The target is cAMP-dependent protein kinase from Hyphomicrobiales.

Target sequence: MSIDSELTLLKRLGFFRCLPEEQLRLVVFGAERLTLREGRELFRENQPADSAFVLLGGQIDLYRQFGEEMRNVRALQTGEMIGELALVSKTKRPVSAVAVETSTVLRISRGVFRRILAEYPESARQIRHYLGKDLRALAQKLDAAIH

Starting antibody Fv, numbered sequentially along each chain: VH: QVQLQQSGPGLVKPSGTLSLTCAVSGATLNKYLPYSWVRQSPGRGLEWIGGINVKGSAHYSPSLKSRVTMSVDQPKNQFSLHLTSVTAADTAVYYCARGNSYFDYWGQGTLVTVSS VL: DIQLTQSPSSLSVSVGDRVTITCRASQAIDGFFAWYQQKPGKAPKLLLYAVSTLQSGVPSRFSGSGSGTDFTLTISSLQPEDFATYYCQHDGDHIFFGGGTKVEIK

Here is the predicted structure of the unmutated complex.
Amino acid sequence: MSIDSELTLLKRLGFFRCLPEEQLRLVVFGAERLTLREGRELFRENQPADSAFVLLGGQIDLYRQFGEEMRNVRALQTGEMIGELALVSKTKRPVSAVAVETSTVLRISRGVFRRILAEYPESARQIRHYLGKDLRALAQKLDAAIH
Amino acid sequence: QVQLQQSGPGLVKPSGTLSLTCAVSGATLNKYLPYSWVRQSPGRGLEWIGGINVKGSAHYSPSLKSRVTMSVDQPKNQFSLHLTSVTAADTAVYYCARGNSYFDYWGQGTLVTVSS
Amino acid sequence: DIQLTQSPSSLSVSVGDRVTITCRASQAIDGFFAWYQQKPGKAPKLLLYAVSTLQSGVPSRFSGSGSGTDFTLTISSLQPEDFATYYCQHDGDHIFFGGGTKVEIK
């Protein structure tokens, strides 16, 4: 997948929609492209998260351990981002991720992302506002479900 | 608790077939956590042989792929290694291990000697 | 083909010492990288994965770092149970192991 295709994809994803194209180009430039063979572990449940991933091709399954068994949570869809909160805060992986066929992902590290936001404080403010809106929207849905 | 218990003969004749089995307890074989074979010799250290998941999908070391096959017996919760046309260079301690990219559980190890 | 070269091949050290072991890849590699500890007659034990993440149950005196071609395992204050051989490992097209570093009592 080309840099322009990755850029077009990122423009539609989560809080990257808050970034001007020039800043998204810096994200893509600083990102790492990984090829994962079948069976390769992308990350493990409870591992400290330091990056987000975008599935560019192939198939990645998410699973959790339940006692002696591993249970499927879901598959990532091509073009989907996972772990975006790791770019702005210290979190842990809530699930494990494994490539179930040869897959390609874009890895965006918190370190690279934070350096970009340090240069562009207005973008950092817009992302903080975006995340605040998501949190309020979730709280409103929980209130509606209780009532 | 997950445990890997190995079995198989410790002596194999040159040009014969090395066969080992790993029985898993404390966990059920699944498609997310494959099982591998790794061998270790004094001259060569640790060497990954290959791995297999519960669906029978296998991935082998390029240096050994022409001589190695692996299989899974899901009802018995076991997986096996077969290495053909063995020579003295195949004398090693053989381990089974669980994990995708990293091996968090290991069997006890089986010394296999290739000797006339 | 990737080769992992560990240095030093052995160390003589005392309890309490800071120990640093390096692993150099023959070409730049990604962060699918681990460290193992092995004691005589025992299977290897996973210490760190994803370069710097401690495996459950591993003491915090162990740490890992590195990127590209150079990776490091550090033991901040060596304990008597840390005398062992240490191996690095990378998951690329297939699994590669380093040659090992033996940490011995001085």

All structures and outcomes here are a model's predictions, plausible but untested by experiment.

## Round 1: heavy H59E

Q: Heavy H59, in CDR-H2, rests against target R37. What does the mutation H59E do?

A: Predicted binding is about the same, so the starting design remains the incumbent. The glutamate forms a salt bridge with target R37, but heavy S101 loses its hydrogen bond to the target E41 backbone, which may cancel the gain.

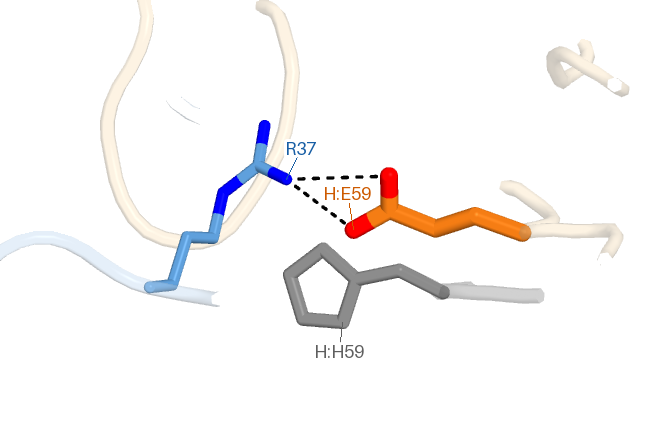
Heavy H59E beside target R37, with the old side chain gray, the new one orange and the target blue. Only one of the repeated predictions is pictured each time, with dashes for its possible hydrogen bonds; the text follows the consensus of the predictions, so the two can differ.

## Round 2: light Y49S

Q: The framework residue light Y49 lies against target R44 and Q47. How does Y49S fare?

A: The modelled interaction gets much weaker, and the mutation is dropped. Serine only grazes target Q47, suggesting that these long side chains need the broad surface of the ring.

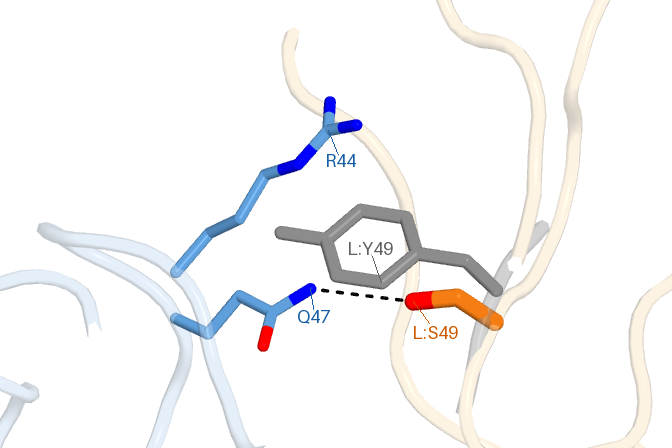
Light Y49S with target R44 and Q47.

## Round 3: heavy S57V

Q: Heavy S57, in CDR-H2, hydrogen-bonds to target E38. What follows from S57V?

A: Predicted binding is reduced, and serine stays. Valine has no hydroxyl to offer the carboxylate and hardly meets it, which probably explains the loss.

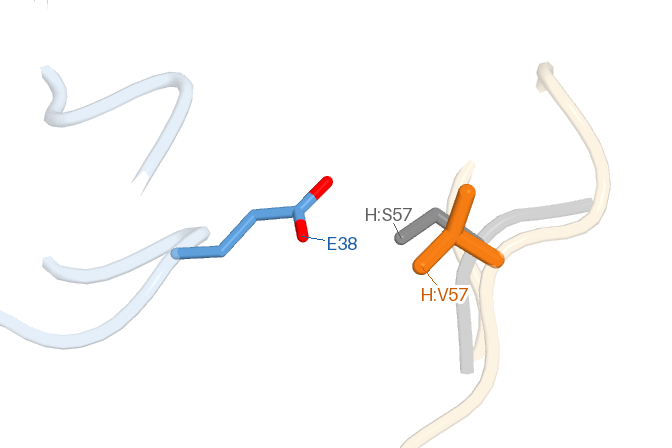
Heavy S57V with target E38.

## Round 4: heavy S101T

Q: In CDR-H3, heavy S101 hydrogen-bonds to the backbone of target E41. What does S101T change?

A: It is predicted to strengthen binding and becomes the incumbent. Threonine keeps the bond and adds packing on target E41, plausibly through its extra methyl group. Other gains may help, including a backbone hydrogen bond from heavy N100 to target R37.

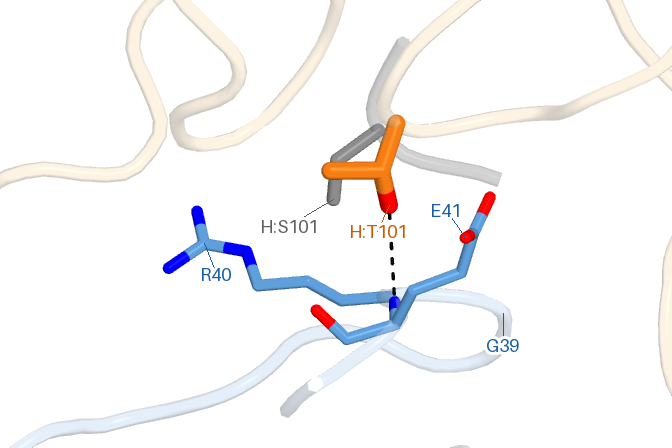
Heavy S101T with target G39, R40 and E41.

## Round 5: heavy P34W and T101S

Q: Heavy P34, in CDR-H1, just brushes target G39, while heavy T101 bonds to and packs against target E41. What happens with P34W and T101S together?

A: The modelled interaction gets stronger, and both carry forward. Tryptophan covers target E38 and G39, serine retains the backbone bond, and heavy Y102 gains contact with target E41. Because T101S restores the original residue, P34W alone accounts for the advance over the start. Glycine's lack of a side chain probably lets the large ring lie close to the target loop.

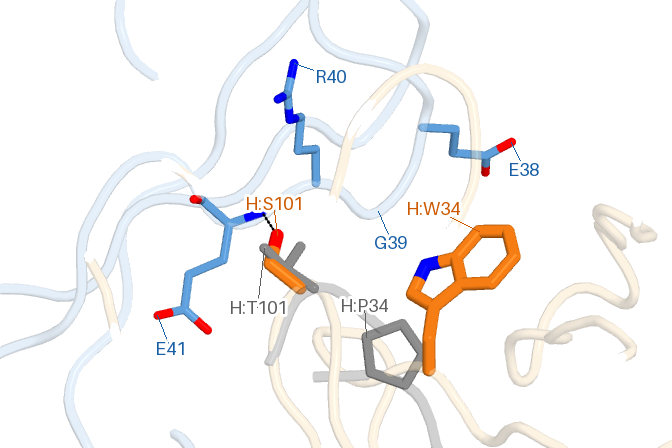
Heavy P34W and T101S with target E38, G39, R40 and E41.

## Round 6: heavy S101A

Q: The restored heavy S101 bonds to the target E41 backbone. How does S101A compare?

A: This variant is less likely to bind, by the model, and is set aside. Alanine makes no lasting target contact. Since it differs from serine only by the hydroxyl, that hydrogen bond appears to matter.

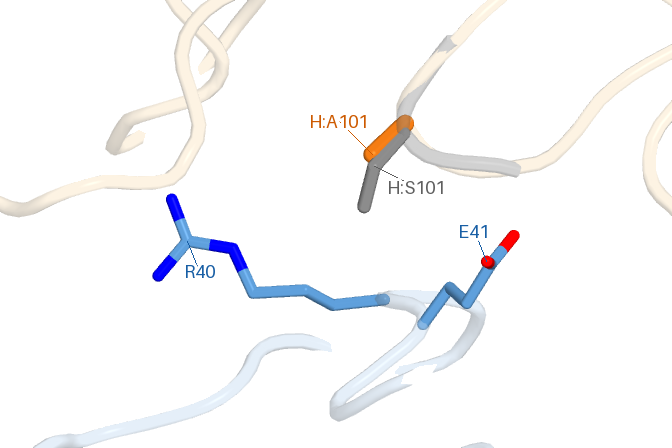
Heavy S101A with target R40 and E41.

## Round 7: heavy N30V and light D91S

Q: Heavy N30 leans on target M70. Light D91, in CDR-L3, forms salt bridges with target R37 and R40. What do N30V and D91S do?

A: Together they reduce predicted binding, so the incumbent stands. Valine scarcely reaches target M70, and serine keeps a backbone hydrogen bond to target R40 but neither salt bridge. Losing the charge is a likely cause, though the two mutations are not tested separately.

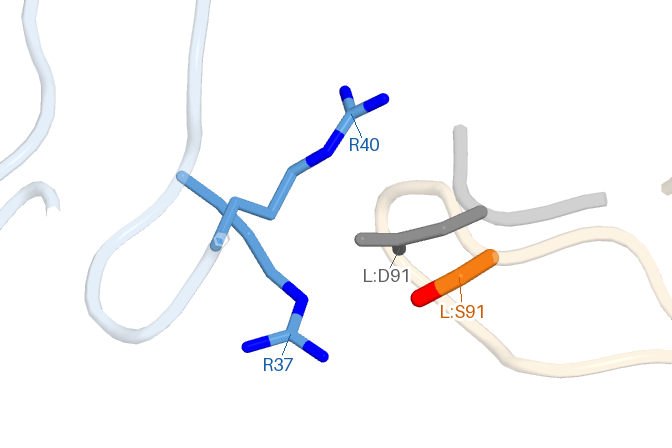
Light D91S with target R37 and R40.

## Round 8: heavy K31G and light D30A

Q: Heavy K31 has no stable target contact, and light D30, in CDR-L1, forms a salt bridge with target R40. What comes of K31G with D30A?

A: Predicted binding is improved, making this the incumbent. Glycine also stays clear of the target. The salt bridge goes, but the backbones of light A30 and G92 gain hydrogen bonds to target R107 and R40, respectively. Smaller side chains may let the loops settle differently, although neither mutation can be credited alone.

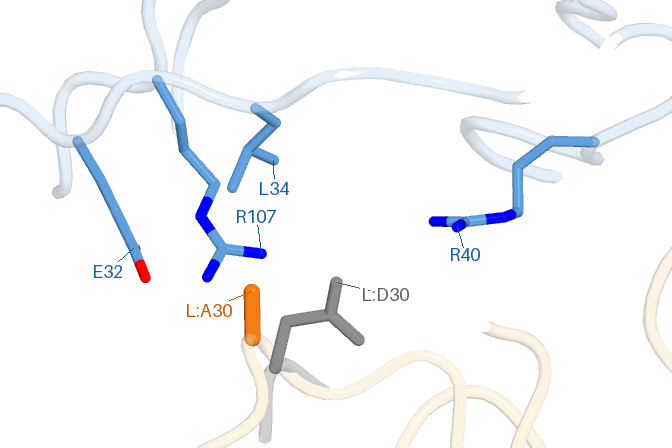
Light D30A with target E32, L34, R40 and R107.

## Round 9: light I95P

Q: Light I95, in CDR-L3, makes only glancing contact with target R37. What is the effect of I95P?

A: The modelled interaction gets weaker, and isoleucine stays. Proline's contact is just as marginal, so it offers no direct explanation. Its rigidity may reshape the loop: contacts come and go elsewhere, and light A30 loses its bond to target R107.

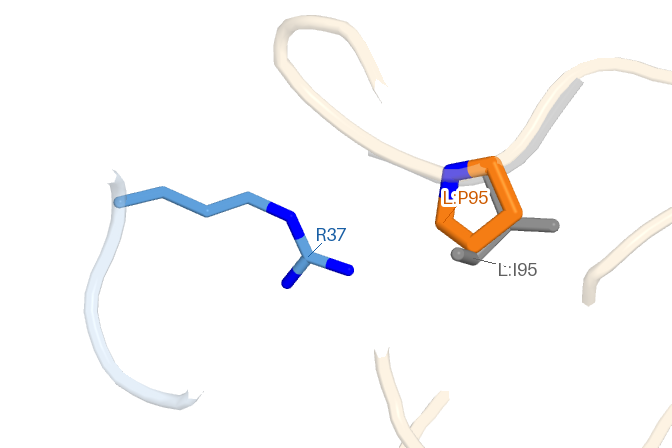
Light I95P with target R37.

## Round 10: heavy H59K and light D91Y

Q: Heavy H59 now hydrogen-bonds to target E38, and light D91 pairs with target R37 and R40. How do H59K and D91Y fare?

A: The pair is predicted to weaken binding and is dropped. Lysine gains a salt bridge to target E38, but tyrosine loses both arginines and the binder shifts on the target. The new charge pair probably cannot replace those lost.

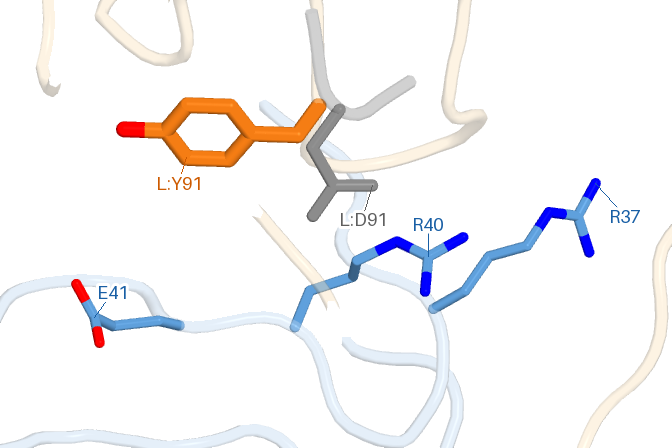
Light D91Y with target R37, R40 and E41.

## Round 11: heavy S101Y and light D91E

Q: Heavy S101 bonds to the target E41 backbone, while light D91 bridges target R37 and R40. What about S101Y with D91E?

A: Predicted binding is sharply reduced, and neither is kept. Glutamate preserves the salt bridges, while tyrosine trades the backbone bond for contacts with target R37, G39 and R40. Light F32 also comes away from target L42. Both replacements are larger and may crowd this loop, but their shares of the loss are unknown.

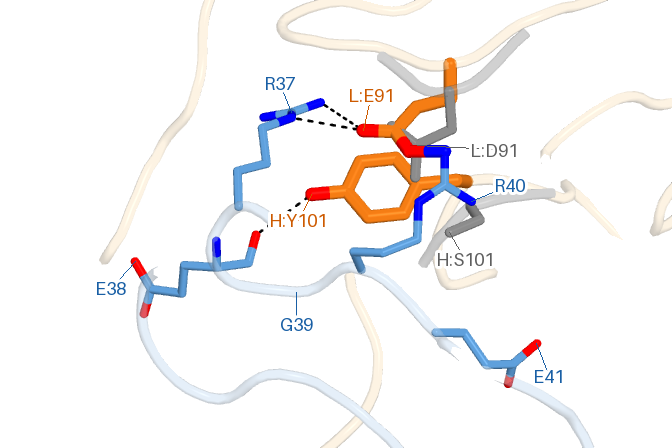
Heavy S101Y and light D91E with target R37 through E41.

## Round 12: heavy A27S and light A30Q

Q: Heavy A27 sits against target E68, and the light A30 backbone bonds to target R107. What do A27S and A30Q bring?

A: Predicted binding is essentially unchanged, and the incumbent holds. Glutamine keeps that bond, adds one to the target R33 backbone and rests on target L34, while serine nearly loses target E68. Gain and loss may balance.

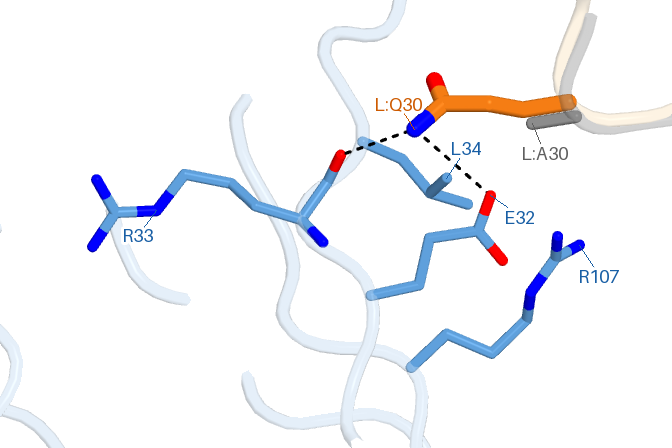
Light A30Q with target E32, R33, L34 and R107.

## Round 13: heavy D104Y

Q: Heavy D104, in CDR-H3, forms a salt bridge with target R44. What happens with D104Y?

A: The modelled interaction is about as strong as before, so aspartate stays. Tyrosine lies against target E41 and R44 and hydrogen-bonds to the former, apparently making up for the lost salt bridge.

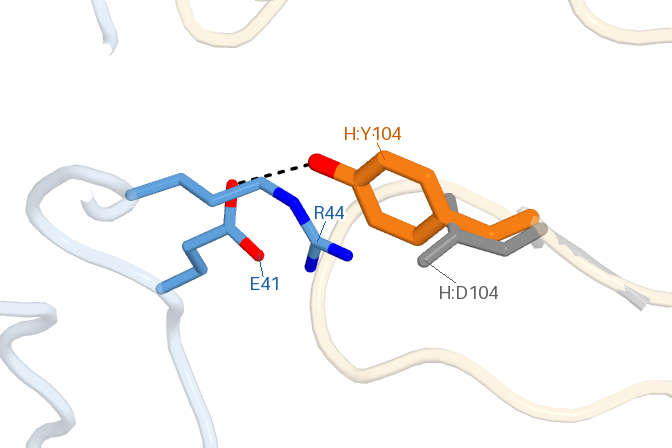
Heavy D104Y with target E41 and R44.

## Round 14: heavy A27Y and light D93Y

Q: Heavy A27 contacts target E68, and light D93, in CDR-L3, skims target R37. How does the design respond to A27Y and D93Y?

A: By the model, it is far less likely to bind, and both are discarded. Heavy Y27 still meets target E68, and light Y93 spreads over target T35, L36 and R37. However, heavy Y102 loses target E41 and light A30 its bond to target R107. The added bulk may displace more useful contacts.

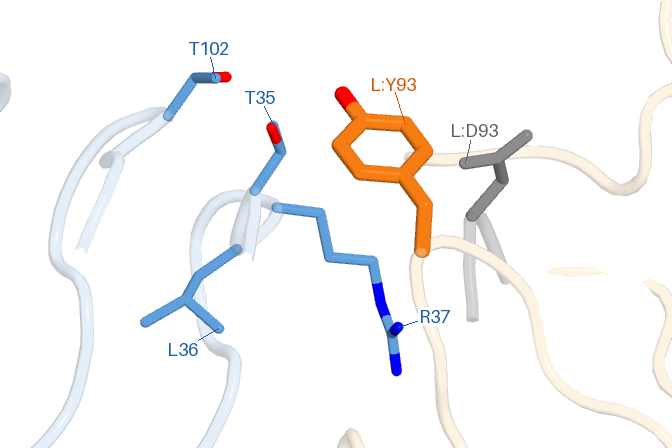
Light D93Y with target T35, L36, R37 and T102.

## Round 15: heavy Y102F and light G92F

Q: Heavy Y102 packs against target E41, and the light G92 backbone bonds to target R40. What results from Y102F with G92F?

A: Predicted binding is reduced, leaving the incumbent in place. Both phenylalanines touch the target only faintly, and the backbone bonds from light positions 92 and 30 disappear. The tyrosine hydroxyl, glycine's flexibility or both may be needed.

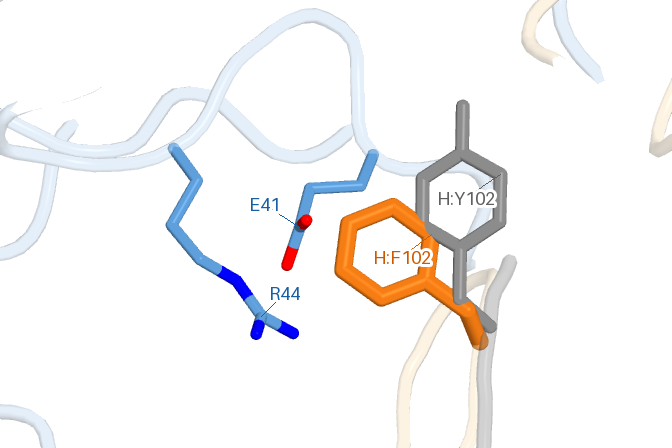
Heavy Y102F with target E41 and R44.

## What the predictions favor

The best design comes from round 8 and carries heavy K31G, heavy P34W and light D30A. Its predicted binding is greatly improved over the start.

Final sequence: VH: QVQLQQSGPGLVKPSGTLSLTCAVSGATLNGYLWYSWVRQSPGRGLEWIGGINVKGSAHYSPSLKSRVTMSVDQPKNQFSLHLTSVTAADTAVYYCARGNSYFDYWGQGTLVTVSS VL: DIQLTQSPSSLSVSVGDRVTITCRASQAIAGFFAWYQQKPGKAPKLLLYAVSTLQSGVPSRFSGSGSGTDFTLTISSLQPEDFATYYCQHDGDHIFFGGGTKVEIK

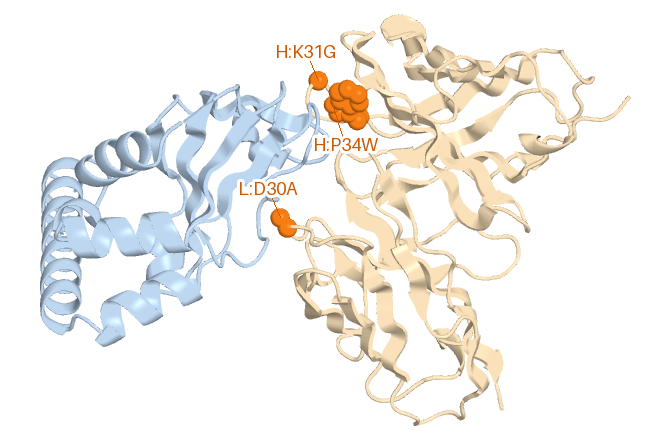
The final complex, with the target pale blue, the binder pale orange and side chains that differ from the start as orange spheres.

The predictions favor a binder fitted closely to the target loop from R37 to R44. They point to aspartate at light 91 for target R37 and R40, and small hydroxyl side chains at heavy 57 and 101 for target E38 and the E41 backbone. Aromatic rings suit heavy 34, over target E38 and G39, and light 49, against target R44. Heavy Y32 and light F32 also supply aromatic packing, though neither is varied.

Glycine at heavy 31 and alanine at light 30 are favored as a pair, as is keeping heavy Y102 with light G92. Heavy 104 accepts aspartate or tyrosine, and heavy 59 tolerates glutamate in the starting design.

The model argues against removing the key hydroxyls or the light Y49 ring, and against proline at light 95. Combinations that neutralize light 91 or add bulk at light 91 to 93 also weaken predicted binding, even when they create new contacts.